# An antibody Fv against a small auxin up regulated protein

The target was a small auxin up regulated protein from Petrosaviidae, or possibly one domain of it.

Target sequence: MGSRRGPSCKFESSETPKGYVPVLVVAGERSERFMLRVELFKHPFIVALLQRAAEEFGFQQRGVIRLPCDVEEFRRALLELS

Starting Fv, numbered sequentially along each chain: VH: QVQLQESGPGLVKPSETLSLTCTVSGGSIRSVNSAWGWIRQPPGKGLEWIGSIWGRVLTLYNPSLKSRVTISVDTSKNQFSLKMNSMTAADTAVYYCARGAFIKSRSRGEYEIGPIDYWGQGTLVTVSS VL: QSALTQPPSVSGAPGQRVAISCTGSSANIKAGDTFHWYQQLPRTAPKLLIYGNPKRPSGVPDRFSGSQSGTSASLVITGLQPEDEADYFCQSASLNILGIVFGTGTKVTVL

Predicted starting complex, target first:
């Protein structure tokens, strides 16, 4: 059977793939988690959001990193960054 | 080619609010790979960055001006705007709208703020009673 | 320093070489960051002259060149011509302050 393939087996780890960092994007009452490639944390757009996060949420962070951004605009921006 | 054009009043009374608009043609203000901003220059003086908007949702301001400046975007008109409250004679300047780009650093794919590659022609705003 | 320091003026005769320094602090610049340079002719908007150190946009003559070391940069104009009489501004490419920082500006006079 030439290249018979079953469905691709996705790696199912603890929801944090290697090379990724989870962030919580928060705007008003809406929030959503995203997985960012670790190298994106040097991108000027992400760096600026991190700076704004420190200003809005303080320098004490617990758990996942929070980013103050509209969720849909962040999703669109993330696709552009990929 | 990208072109930027400032519009708004050339005269503002002290204590009033400046409102300027920049119309962009030949490019889109929606991209996160460009920043759109305002820069001013008092007559005979140097350049001062006022603020920029990135990806339509992220705005950065010069800390010395932040308390009285707002930059906003109208994507349907491909425009971005400046409001500056509480104008004084010290705010008399040529105001430029501008586009900045990002470039990758020479090391490992780090990004840096790139040049301002497009400038509007500038509009003189005079603050006088 | 919140602004990058440049000499207020430099001068030279036609054909000579002039150099304009641009100096920052660790708050503005880290070693290895790049600088951009702008030329502003009288009564016009600035235009990009050097970017990404030492790149020149199309149309900028090769007599304009940039260099840098540490937290300092230099713009060099060789073969100075009368049309080079203008104001020159540097800009930091660093993200340390999450904004744009310009130099204080240098007026070049052609004697």

Every structure and outcome here reflects a computed view of the interface, and none was measured in a laboratory.

## CDR-H2 and CDR-L3

The first variant combined R to N at position 56 and L to W at position 60 in VH with L to F at position 98 in VL. It was predicted to perform better than the starting design, which could not be placed reliably on the target. In CDR-H2, N56 hydrogen-bonded to target E73 and W60 lay against target A48, while F98 in CDR-L3 found no consistent partner. No single replacement could be credited, and all three were carried forward.

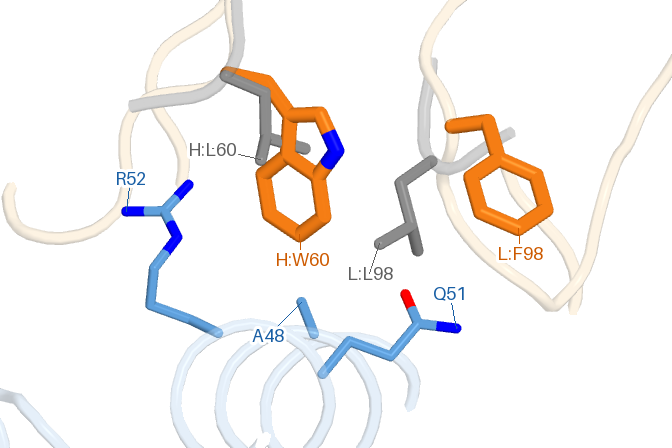
VL L to F at position 98 and VH L to W at position 60 near target A48, Q51 and R52, with old side chains gray (overlaid on the new pose), new ones orange and the target blue. Dashes in these pictures mark polar contacts in a single prediction; the text counts only contacts that most of the models share.

## CDR-H3 and CDR-L3

Next came F to Y at position 102 and Y to W at position 111, both in VH. Modelled binding was on a par with the best design so far, which stayed in place. Both CDR-H3 rings still rested on target P44, although W111 lacked the tyrosine's contact with target H43. The proline seemed to accept either pair of aromatics.

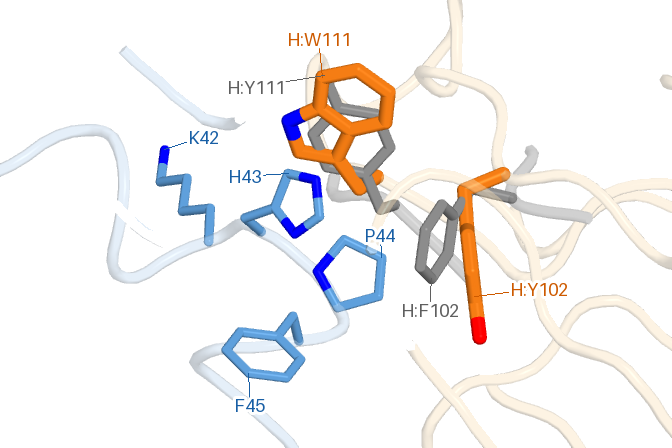
VH F to Y at position 102 and Y to W at position 111 beside target K42, H43, P44 and F45.

With I to T at VH position 103 and S to P at VL position 94, predicted affinity held steady. Neither loop position engaged the target consistently before or after, which probably explained the tolerance. Neither replacement was kept.

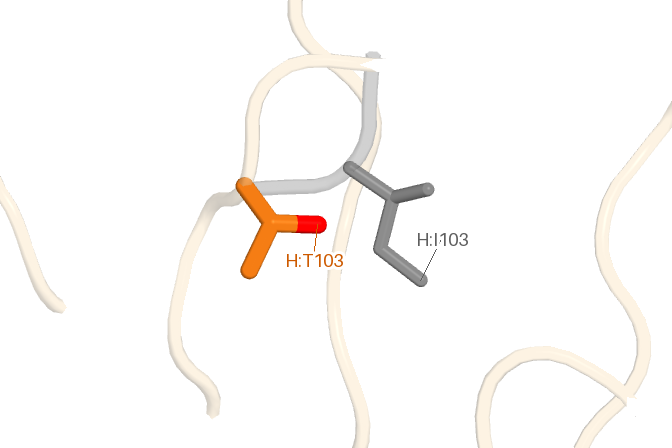
VH I to T at position 103, with no target residue near enough to draw.

F to Y at position 102 and Y to W at position 111 returned in VH, now with I to L at VL position 97. This variant was expected to bind less readily and was dropped. Y102 stayed on target P44, and W111 spanned target K42 to P44. VL I97 had grazed target A48 and Q51, whereas leucine made no lasting contact. Since the VH pair alone had been neutral, the differently branched leucine was the likely cost.

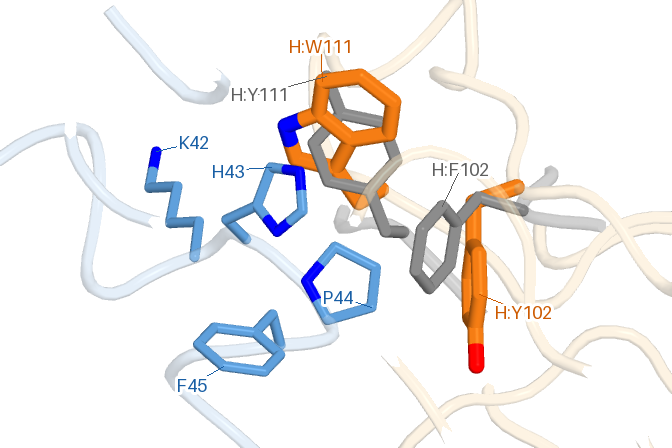
VH F to Y at position 102 and Y to W at position 111, shown with target K42 through F45.

## Across the VH loops

Another variant carried R to N at position 30 and E to D at position 112 in VH, plus L to V at VL position 95. These left predicted binding much as it was and were not retained. R30 in CDR-H1 had formed a salt bridge with target E73 while lying against the like-charged target R76. Asparagine still touched R76 but shed both attraction and repulsion, which may have cancelled. VH N56 fitted closer against E73, and the other replaced residues stayed out of the interface.

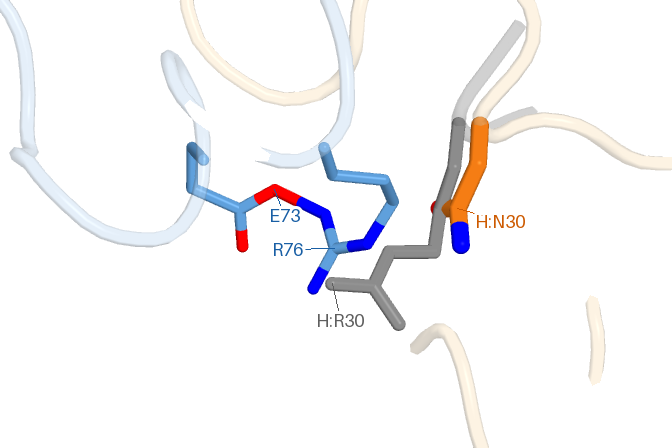
VH R to N at position 30 near target E73 and R76.

W to L at position 54 and E to Y at position 112 followed in VH. The variant was predicted to outperform the best design so far and took its place. W54 in CDR-H2 had covered target P44, F45 and A48. Leucine kept only F45, but VL F98 now reached P44, suggesting that the smaller side chain made room for it. Position 112 had no regular target contact either way, though an indirect contribution remained possible.

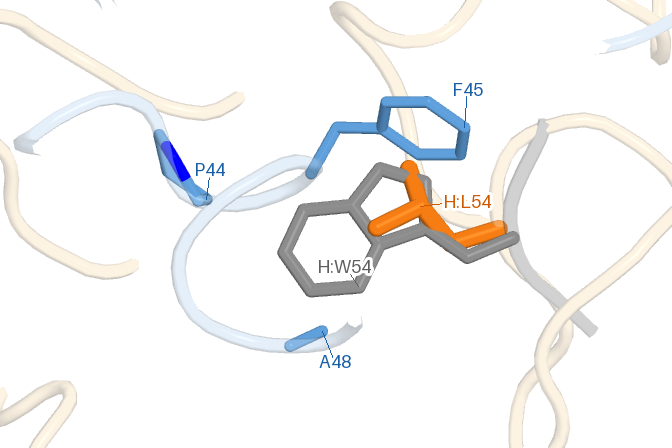
VH W to L at position 54 facing target P44, F45 and A48.

The reversal, L to W at VH position 54, came with F to Y at VH position 102 and I to L at VL position 97. Modelled binding was far weaker, and the variant was discarded. Tryptophan regained its old footprint, but VL F98 lost target P44 and A48, consistent with competition for that surface. VH Y102 also left P44, and VH N33 lost its hydrogen bond to target H43. VL position 97 remained unengaged.

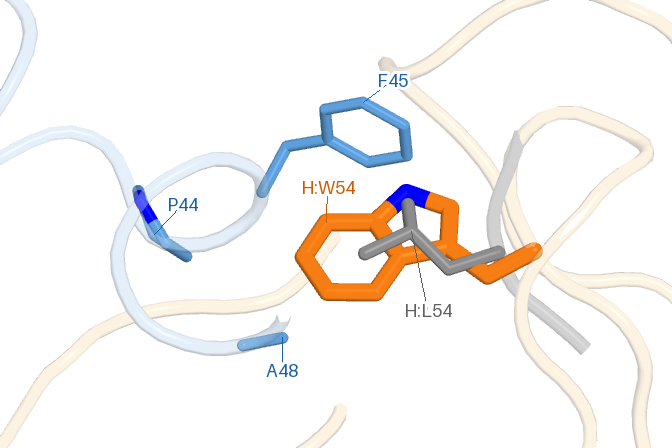
VH L to W at position 54 against target P44, F45 and A48.

For S to D at position 31 with W to F at position 60, both in VH, predicted affinity declined, so neither was kept. S31 in CDR-H1 had hydrogen-bonded to target E80. Aspartate put a negative charge beside that glutamate, and VH N33 lost its bond to E80 too. F60 retained target A48 and added target R52, leaving repulsion as the more plausible cause.

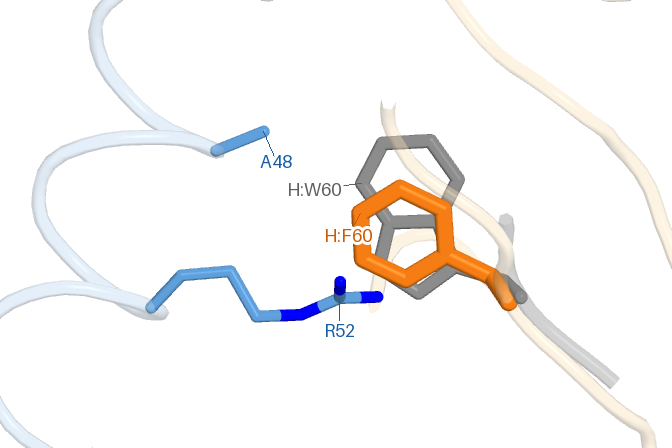
VH W to F at position 60 beside target A48 and R52.

A to V at position 35 was then paired with Y to W at position 111 in VH. The binder was expected to bind more readily and became the best design so far. W111 kept the tyrosine's contacts with target H43 and P44, and now hydrogen-bonded to the backbone of target K42, presumably through its indole NH. Position 35 in CDR-H1 did not engage the target in either form. Earlier W111 variants had brought no gain, so valine or the altered surroundings may have mattered.

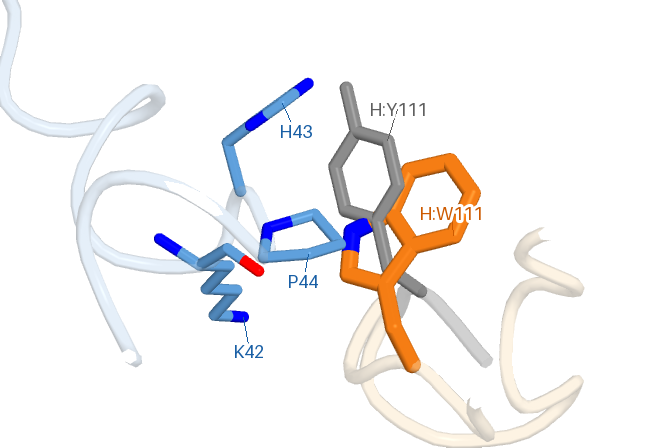
VH Y to W at position 111 alongside target K42, H43 and P44.

The next variant joined L to W at position 54 and A to E at position 101 in VH with T to D at VL position 34. Together they greatly weakened predicted binding and were dropped. No trustworthy pose emerged, so contacts could not explain the loss. VH L54 had touched target F45, while the other sites, in CDR-H3 and CDR-L1, had no steady partner. Their new charges might have disturbed the loops.

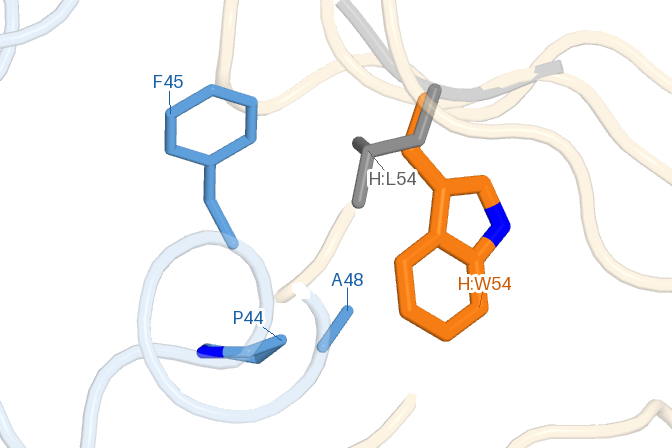
VH L to W at position 54, with target P44, F45 and A48.

## CDR-L3 and the neighbouring VH loops

With I to P at VH position 113 and F to L at VL position 98, predicted performance fell far below the best design so far, which was retained. VH I113 and VL F98 had both leaned on target P44. Proline lost that contact, and leucine merely brushed target A48. VL N96 also lost its backbone hydrogen bond to target Q51. Uncovering the nonpolar P44 ring probably outweighed VH V32 moving against target E80.

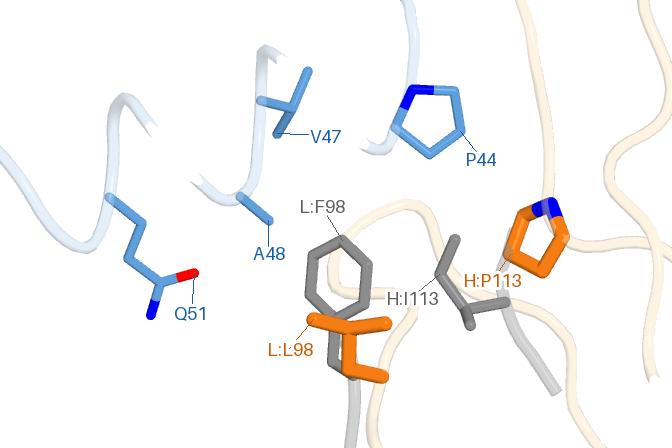
VL F to L at position 98 and VH I to P at position 113 around target P44, V47, A48 and Q51.

L to A at VH position 58 came with F to W at VL position 98. Modelled binding was weaker, and both were set aside. L58 in CDR-H2 had nestled among target F45, A48, L49 and R52, whereas alanine scarcely reached A48. The bulkier VL W98 shifted from target P44 and A48 to V47 and Q51. VH V57 gained a backbone hydrogen bond to target R52, but those from VH N56 to target E73 and VL N96 to Q51 disappeared. Either replacement could have spoiled the fit.

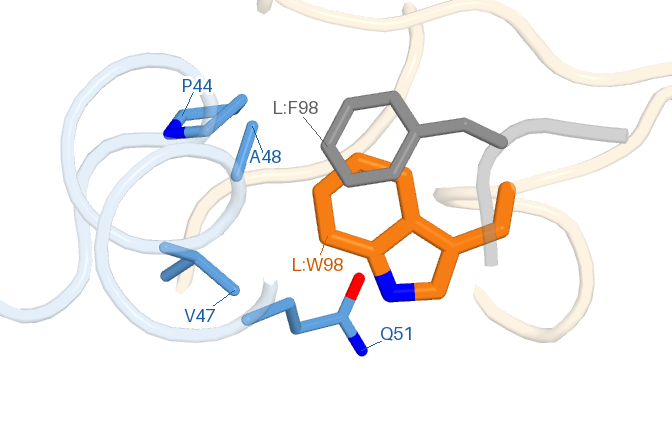
VL F to W at position 98 near target P44, V47, A48 and Q51.

## CDR-H2 and its surroundings

For G to F at VH position 55 with I to L at VL position 97, predicted affinity dropped sharply, and neither was kept. Glycine had only skimmed target E73. Phenylalanine pressed against target F45, E73 and R76, and VL L97 reached target V47. However, VH V57 lost target F45 and C69, and VH N33 lost its bond to target E80. The added ring apparently displaced its neighbours.

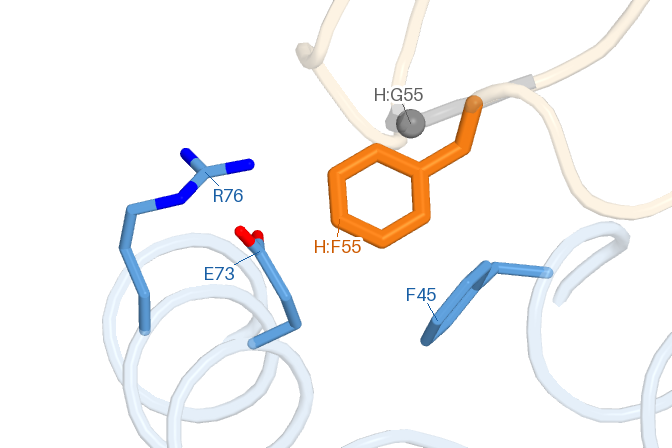
VH G to F at position 55 among target F45, E73 and R76.

G to F at position 55 was also tried with F to Y at position 102, both in VH. This variant was expected to bind far less readily and was discarded. F55 met target F45 and Y102 stayed on target P44. Despite some new nonpolar contacts, VH R30 left target R76, and the bonds from VH N33 to target E80 and VH N56 to target E73 were lost. The repeated decline suggested that CDR-H2 needed glycine's small size or backbone freedom.

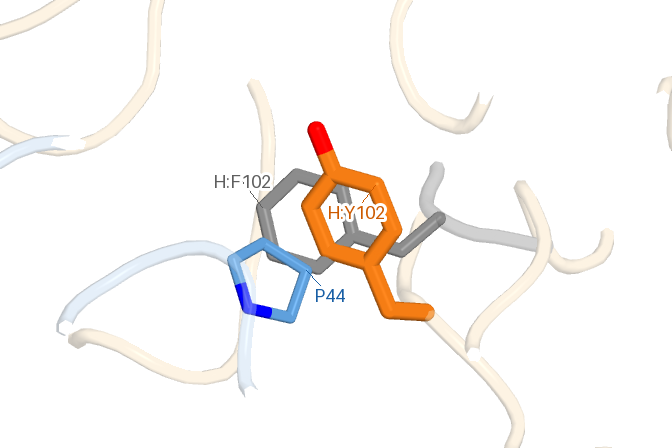
VH F to Y at position 102 next to target P44.

L to W at position 54 then accompanied G to A at position 114 in VH. The pair weakened predicted binding and was not retained. Tryptophan spread from target F45 onto P44 and A48, while VL F98 lost P44 and VL N96 lost its bond to target Q51. Position 114 in CDR-H3 stayed clear of the target, so crowding by W54 again seemed likely.

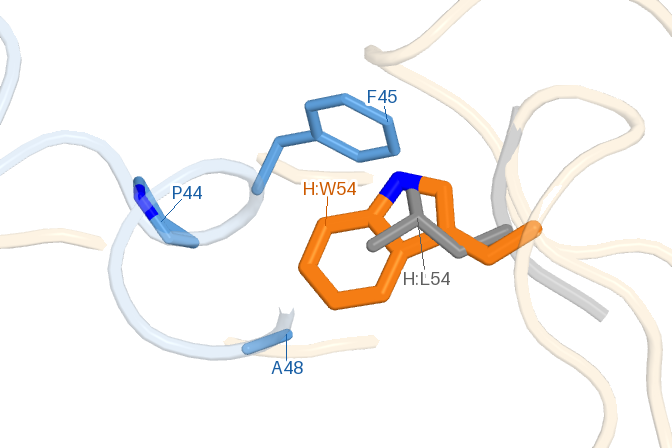
VH L to W at position 54 over target P44, F45 and A48.

R to S at position 30 was combined with L to W at position 54 in VH. The variant was predicted to perform far worse than the best design so far and was dropped. Serine gave up the salt bridge to target E73 and made a backbone hydrogen bond to target R76. W54 touched target F45 and A48, and VL again lost its contacts from F98 to target P44 and N96 to target Q51. The earlier tolerance of VH N30 pointed toward tryptophan, although serine could have contributed.

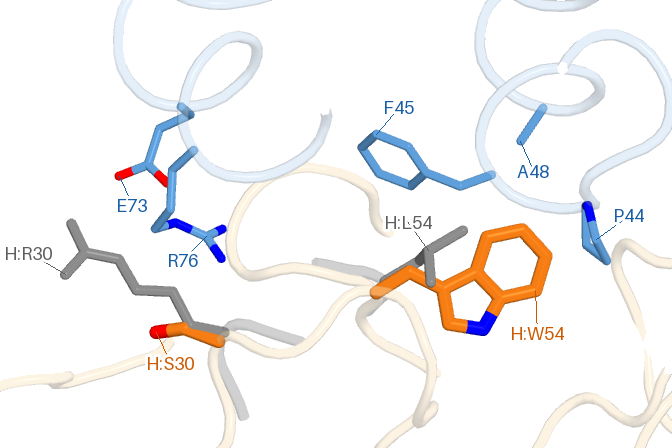
VH R to S at position 30 and L to W at position 54, with target P44, F45, A48, E73 and R76.

## What the target wants

The best design overall was the variant that introduced VH V35 and W111. It also carried VH L54, N56, W60 and Y112, and VL F98. Its predicted binding was far better than at the start, with moderate confidence in the interface.

Final sequence: VH: QVQLQESGPGLVKPSETLSLTCTVSGGSIRSVNSVWGWIRQPPGKGLEWIGSILGNVLTWYNPSLKSRVTISVDTSKNQFSLKMNSMTAADTAVYYCARGAFIKSRSRGEWYIGPIDYWGQGTLVTVSS VL: QSALTQPPSVSGAPGQRVAISCTGSSANIKAGDTFHWYQQLPRTAPKLLIYGNPKRPSGVPDRFSGSQSGTSASLVITGLQPEDEADYFCQSASLNIFGIVFGTGTKVTVL

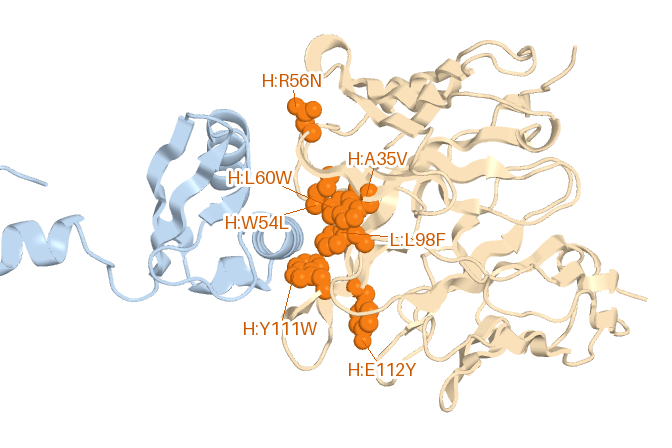
The whole final complex, with the target pale blue, the binder pale orange and side chains changed from the start as orange spheres.

The predictions favored nonpolar cover over target P44, F45 and A48. Aromatics at VH 102, VH 111 and VL 98, together with VH I113, surrounded P44. VH V32, L54, V57 and L58 supplied aliphatic side chains against F45, and VH W60 lay on A48. Around this patch, the preferred partners were neutral and polar: VH S31 and N33 for target E80, and VH N56 for target E73. Backbone hydrogen bonds with target K42, Q51 and R52 completed the rim, while the VH R30 salt bridge appeared dispensable.

The predictions argued against bulky rings at VH 54 and 55, an acid at VH 31, and leucine at VL 97. They also disfavored variants that shortened VH L58, put proline at VH 113 or resized VL F98. Because replacements always came in groups, these preferences remained inferences, but extra contact from one residue repeatedly failed to pay when its neighbours lost theirs.